# Side-chain replacements in a minibinder against the protease Prp

The target was the ribosomal processing cysteine protease Prp from Eubacteriales.

Target sequence: MTKIRFTLKSGQPVSFLMEGHAGAGLSGNDIVCAALSSAAYMAANTITDVMGVRADAAVSDARFSLSLPDDTPREAIQVMEGLRLHFVQLEDQYPASIQLENTEV

Starting minibinder sequence: SLNAYVKKLAKTVQSFSLDQKKIFLKIQYDAFLNILKGAFGEKAEDYAGESFDDFTDEDFKDPAKAMEKLMKQQQEAAKKLMENS

Structure prediction before any mutation:
Amino acid sequence: MTKIRFTLKSGQPVSFLMEGHAGAGLSGNDIVCAALSSAAYMAANTITDVMGVRADAAVSDARFSLSLPDDTPREAIQVMEGLRLHFVQLEDQYPASIQLENTEV
Amino acid sequence: SLNAYVKKLAKTVQSFSLDQKKIFLKIQYDAFLNILKGAFGEKAEDYAGESFDDFTDEDFKDPAKAMEKLMKQQQEAAKKLMENS
């Protein structure tokens, strides 16, 4: 079971936190955990390394988080929204493996 | 670090069965398209480059390398987004 929480500001995603077996799913046959981790990495890499956004990215065996600063360009927010919509689709396909929450602040 | 994380992820994916590798790559390609849709909306497919049907048996046997190809396509699309915005 992987828990994912997006924090929304005016309906737009400004951070995510992925917890549970994100890194630990890599120790077994959990394809879904590997796919979640890979997608999160793709979005984080695009935002930080390609778009040059100074986001706060943290990864460990059990947690992956990304927090966007207040001055994040719209294009980076759009990448984050694409990731969020992807996780919505994956939760629909794998409802026993993914718990997704969206919290407006 | 993100680099250490992705290396560990690649190693795990390489240990999957062939059927699991195919499932993983389909999901990864869908992630690539969904992220592009967030950024470009309905024009996302214009920036995708390759279709999933372009993946070969060799790509399915080496999903870490296929992931790298998708990552590079995503990076190029993101550069175009920054230029056109």

All structures and effects on binding described here were predicted by computation, and none was measured.

## 1. Q28H

Q28H, in binder helix 2, ranked better than the starting design. The glutamine had lain against target S38 and formed a hydrogen bond with it. Histidine kept both interactions and also reached target M42, while binder L2 and A31 gained contacts with target A44 and A39, respectively. The ring probably helped by combining a polar edge for the serine with a flat face for the methionine. This mutant became the best design so far.

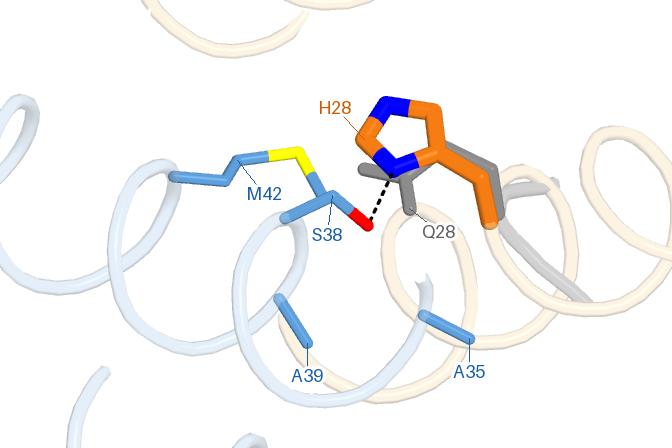
Q28H beside target A35, S38, A39 and M42, with the old side chain in gray, the new one in orange and target residues in blue. In every panel, a dashed line is a polar contact in that particular model; the text counts only contacts that most of the models share.

## 2. D30E

D30E left the ranking essentially unchanged. The aspartate in helix 2 had only grazed target H86, and the longer glutamate grazed both H86 and Q89. Extending the acid made no firm interaction, and the replacement was not kept.

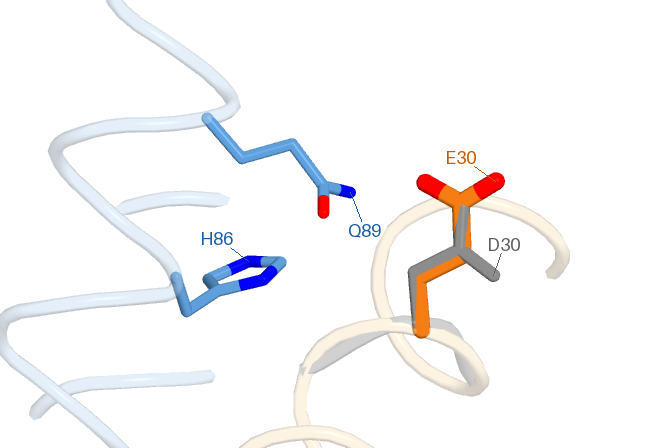
D30E with target H86 and Q89.

## 3. F24Y

The F24Y mutant ranked about level with the best design so far. Either ring at this helix 2 position rested against target A34, A35 and S38. Tyrosine added a hydrogen bond to S38, but binder H28 lost its own bond to that serine. One bond apparently substituted for the other, and F24 was retained.

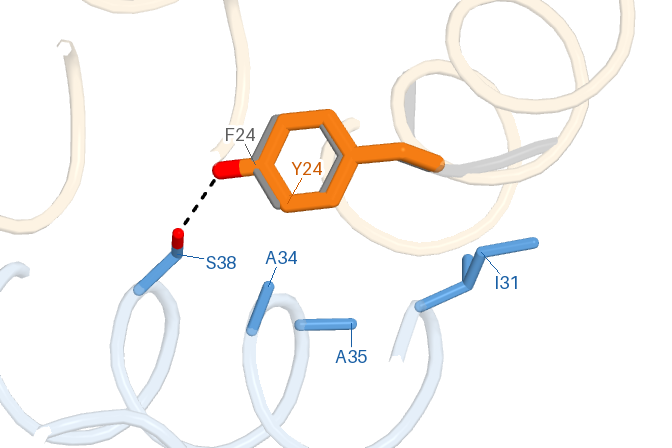
F24Y with target I31, A34, A35 and S38.

## 4. L2Y

L2Y, near the start of helix 1, made no appreciable difference to the ranking. Leucine had contacted target Y41, A44 and F64. Tyrosine kept these partners, extended to N45 and V59, and formed hydrogen bonds with T48 and the backbone of A44. The added contacts brought no predicted benefit, perhaps because bonds at the rim of an interface compete with water. L2 stayed.

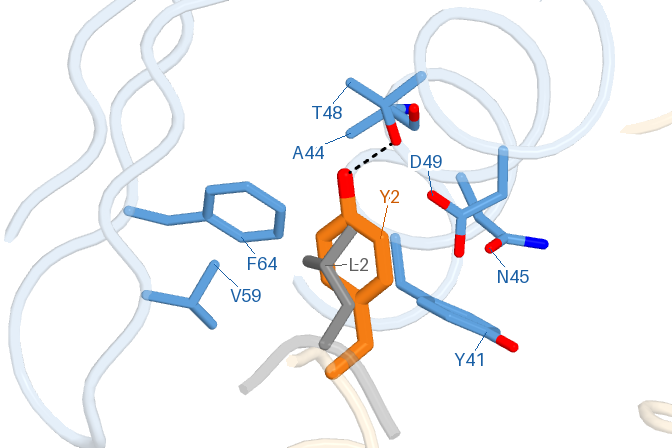
L2Y with target Y41, A44, N45, T48, D49, V59 and F64.

## 5. M67I+M82I

The modelled interface deteriorated with M67I+M82I, both in helix 5. Binder M67 had brushed target S38, whereas I67 had no persistent partner. Binder M82 had lain against target M51 and E75, and I82 kept only M51. The shorter, branched isoleucine may have lacked the reach of methionine, although the loss could not be assigned to either position. Both methionines were retained.

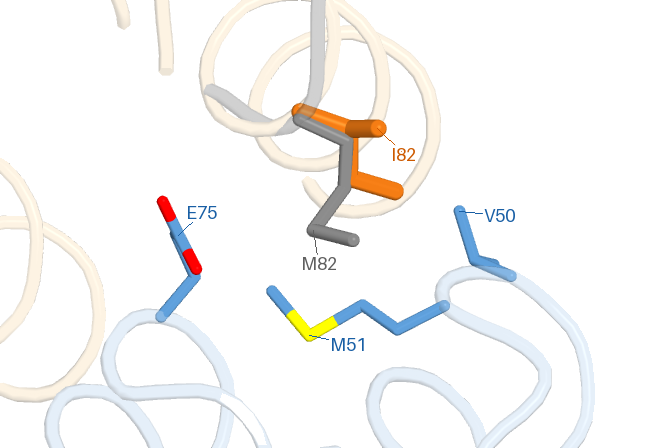
M82I with target V50, M51 and E75.

## 6. A31Y

A31Y ranked far worse. The alanine in helix 2 had fitted against target A39 and H86. Tyrosine additionally contacted target M42 and L83 and formed hydrogen bonds to the backbone of target A39 and A43. However, binder F32 and I35 both lost contact with M42. The large ring probably crowded a site suited to a methyl group and disturbed the neighboring packing, so it was rejected.

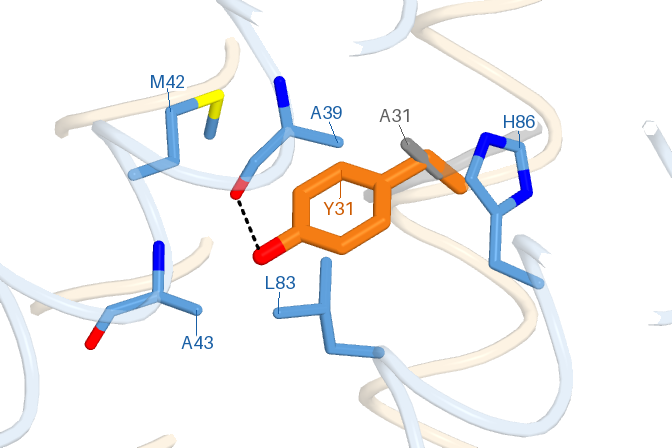
A31Y with target A39, M42, A43, L83 and H86.

## 7. F24K

F24K also ranked far below the best design so far. Phenylalanine had covered target A34, A35 and S38, but the lysine mutant could not be placed reliably on the target, leaving its contacts unknown. Since tyrosine had been tolerated, this largely nonpolar patch appeared to suit an aromatic ring much more than a flexible, charged chain. F24 remained.

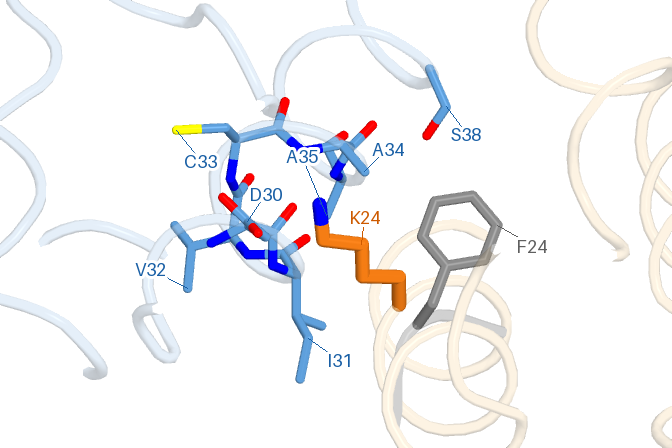
F24K, with the mutant overlaid on the earlier design's pose, near target D30, I31, V32, C33, A34, A35 and S38.

## 8. Y5F

With Y5F the ranking held steady. The tyrosine in helix 1 had formed hydrogen bonds with target H21 and S37 and lain against S37, V59 and F64. Phenylalanine gave up the bonds, kept the packing and added target Y41. The hydroxyl therefore seemed dispensable, but removing it offered no advantage, and Y5 was kept.

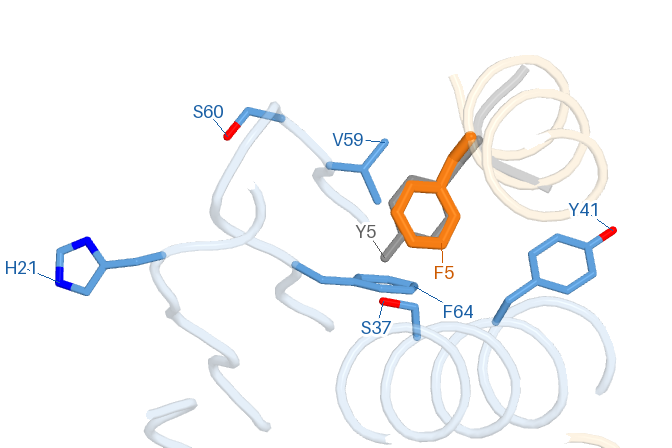
Y5F with target H21, S37, Y41, V59, S60 and F64.

## 9. A78V

A78V, in helix 5, ranked about the same. Valine turned the alanine's marginal contacts with target T46, V50 and M51 into close packing, and binder A39 gained contacts with target Q78 and V79. Meanwhile, binder Q75 lost its hydrogen bond to target N45, and binder L81 and M82 no longer lay against target E75. The gains and losses may have cancelled, and the replacement was not adopted.

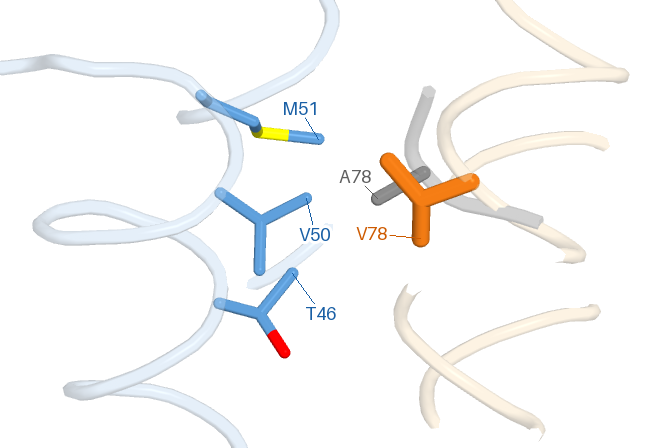
A78V with target T46, V50 and M51.

## 10. S1V+F32L

S1V+F32L caused the modelled interface to deteriorate sharply. At the binder's N terminus, valine settled against target V59, which serine had scarcely reached. In helix 2, L32 still contacted target M42, as F32 had, and elsewhere binder L2 lost target A44. These small changes did not explain so large a decline. Leucine may have filled the space beside M42 less well, but neither replacement was tested alone, and both were discarded.

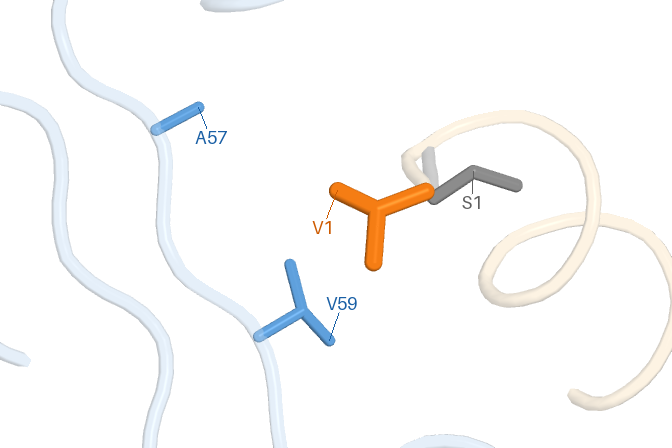
S1V with target A57 and V59.

## 11. L9H+L81I

The L9H+L81I mutant ranked far worse. In helix 1, L9 had nestled against target A34, S37 and S38, whereas histidine contacted only S37, with which it formed a hydrogen bond. In helix 5, I81 kept the leucine's contact with target E75, although binder S85 lost its bond to that glutamate. Binder I23 also lost target I31. Exchanging nonpolar packing for a polar ring at position 9 was a plausible cause, but its effect was not isolated. Neither replacement was kept.

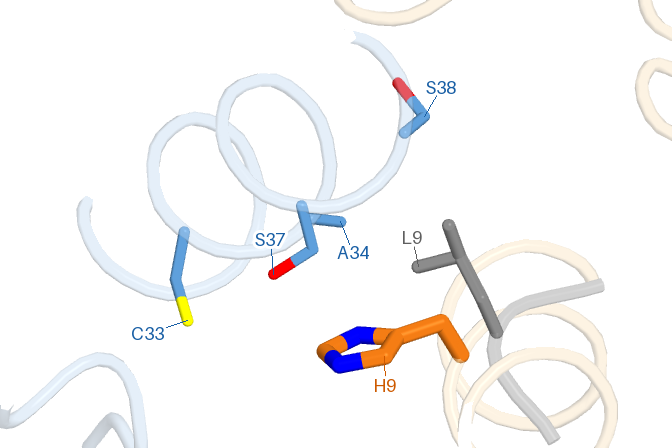
L9H with target C33, A34, S37 and S38.

## 12. L2M+A39K

With L2M+A39K, the modelled interface deteriorated substantially. Methionine kept the leucine's contacts with target Y41 and F64 and exchanged A44 for V59. At binder position 39, in helix 2, lysine lay against target Q78, which alanine had only skimmed. Binder Y5 lost its bond to target H21, a bond that Y5F had suggested was dispensable. The contacts gave no clear explanation, though the bulk or charge of lysine may have been unfavorable. The pair was dropped.

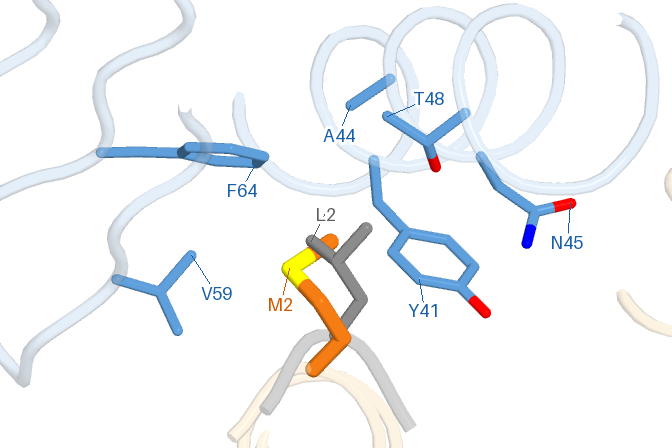
L2M with target Y41, A44, N45, T48, V59 and F64.

## 13. T12E+K69R

The modelled interface improved with T12E+K69R. Neither position 12 in helix 1 nor position 69 in helix 5 made a lasting contact with the target, before or after replacement, and the only contact change was that binder Q74 lost target M42. Direct contacts thus did not account for the gain. Glutamate favors helices more than threonine does, so an effect on the binder's own fold was possible, but the two contributions were not separated. Both replacements joined Q28H in the new best design so far.

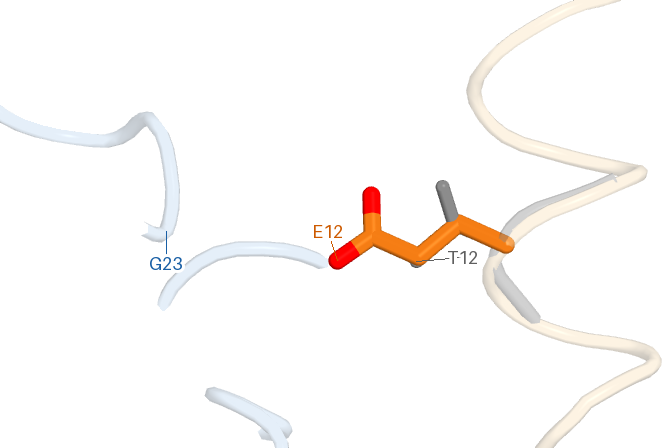
T12E with target G23.

## 14. Y5P+F16L

Y5P+F16L ranked on a par with the new best design so far. Proline lost the tyrosine's bonds to target H21 and S37 and contacted only Y41 and V59. In the loop after helix 1, L16 kept target I31 but lost A34. Binder K8 lost its salt bridge with target D61, while the backbone of binder L2 gained a hydrogen bond to target N45 and binder L9 reached Y41. Helix 1 seemed able to resettle with little net cost. The pair was not carried forward.

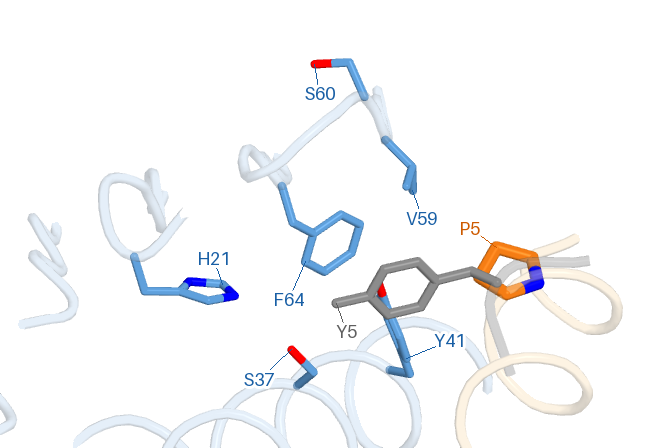
Y5P with target H21, S37, Y41, V59, S60 and F64.

## 15. L2H

L2H had little effect on the ranking. Histidine gave up the leucine's packing against target Y41, A44 and F64, retaining only a faint contact with Y41. Binder Y5 gained contact with Y41, perhaps compensating, but lost its bond to target H21. Together with L2Y, this suggested that position 2 contributed little to predicted binding. Leucine was retained.

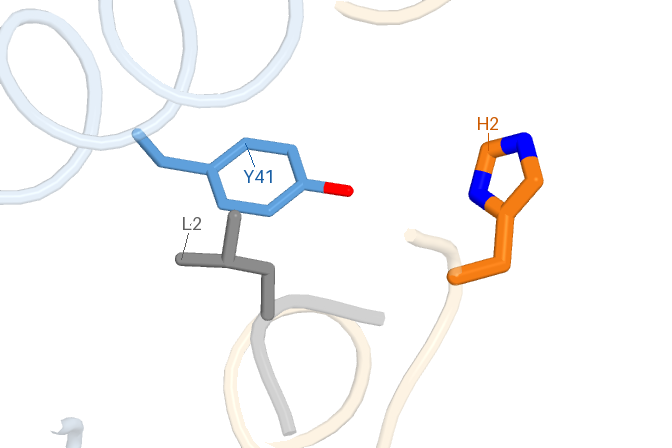
L2H near target Y41, with the old binder overlaid on the new pose.

## 16. I35F

The ranking was about the same after I35F. The isoleucine in helix 2 had contacted target M42, A43 and L83, whereas phenylalanine lay against V79 instead. Binder F32 lost M42, but binder Q74 gained it along with a hydrogen bond to target T46, and the backbone of binder A39 bonded to target Q78. The larger side chain appeared to redistribute the contacts without net benefit, so I35 stayed.

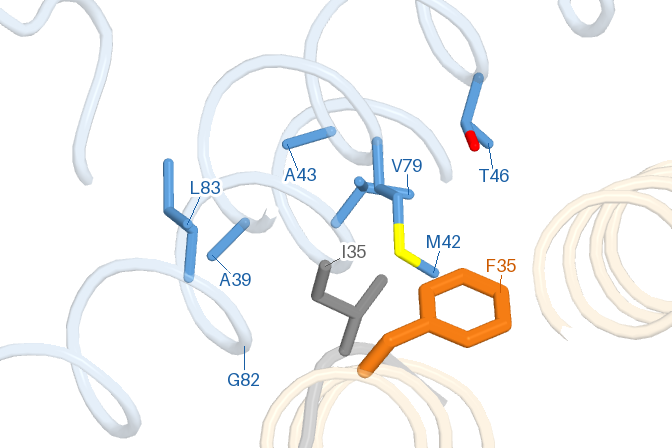
I35F with target A39, M42, A43, T46, V79, G82 and L83.

## 17. G38D

G38D ranked worse. The glycine in helix 2 had made only glancing contact with target Q78 and G82. Aspartate pressed against target G82 and E81, bringing two negative charges close together, and binder I35 lost target M42 and A43. Repulsion and added bulk probably both contributed, and the glycine was kept.

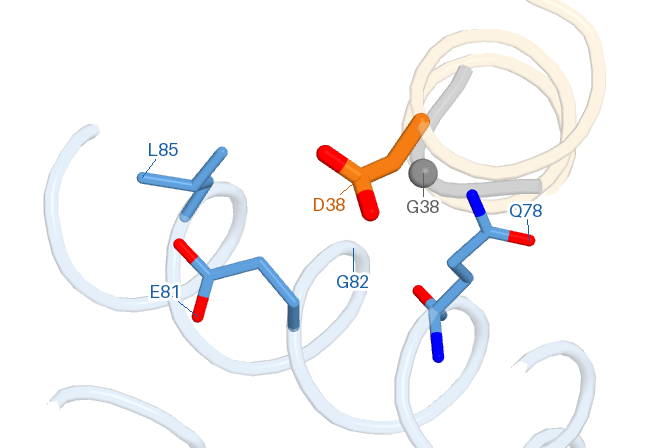
G38D with target Q78, E81, G82 and L85.

## 18. A39T+Q75M

A39T+Q75M ranked much like the best design so far. At binder position 39, threonine contacted target Q78 and V79, where alanine had only skimmed Q78. In helix 5, M75 kept the glutamine's contact with target V50 but lost its hydrogen bond to N45. Either the effects offset each other or both were minor, and neither replacement was adopted.

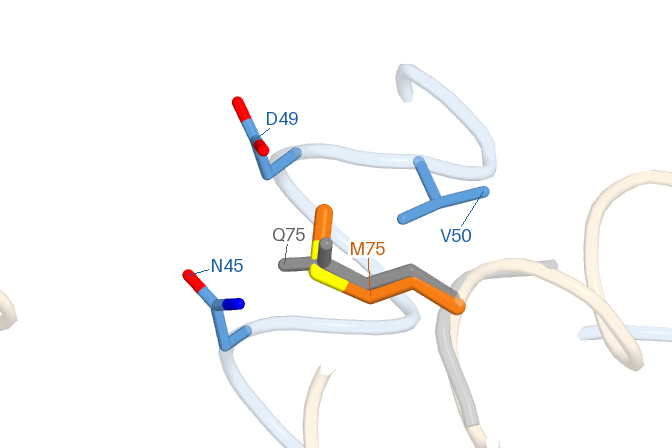
Q75M with target N45, D49 and V50.

## Final design and favored features

The best design overall carried T12E+Q28H+K69R. It ranked far better than the starting design, and its interface was predicted with confidence.

Final minibinder sequence: SLNAYVKKLAKEVQSFSLDQKKIFLKIHYDAFLNILKGAFGEKAEDYAGESFDDFTDEDFKDPAKAMERLMKQQQEAAKKLMENS

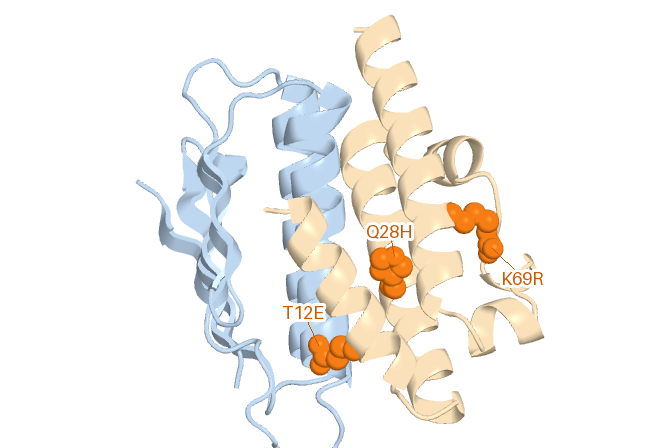
The final complex, with the target in pale blue, the binder in pale orange and side chains that differ from the start as orange spheres.

The predictions favored a largely nonpolar helix 2 face against the target helix spanning I31 to A43. Binder position 24 called for an aromatic ring over target A34, A35 and S38, and position 28 favored histidine, which engaged both S38 and M42. Small residues suited binder positions 31 and 38, facing target A39 and G82, respectively. Evidence from paired replacements supported, less firmly, keeping binder L9 near target A34 and S38, F32 against M42, and methionine at positions 67 and 82. Binder E12 and R69 were favored together despite lacking persistent target contacts.

Binder positions 2, 5, 30, 35 and 78 accepted some alternatives without predicted gain, and added hydrogen bonds did not reliably help. The predictions argued against lysine at binder position 24, a bulky ring at 31 and an acid at 38 beside target E81, and more tentatively against a polar ring at 9 or lysine at 39.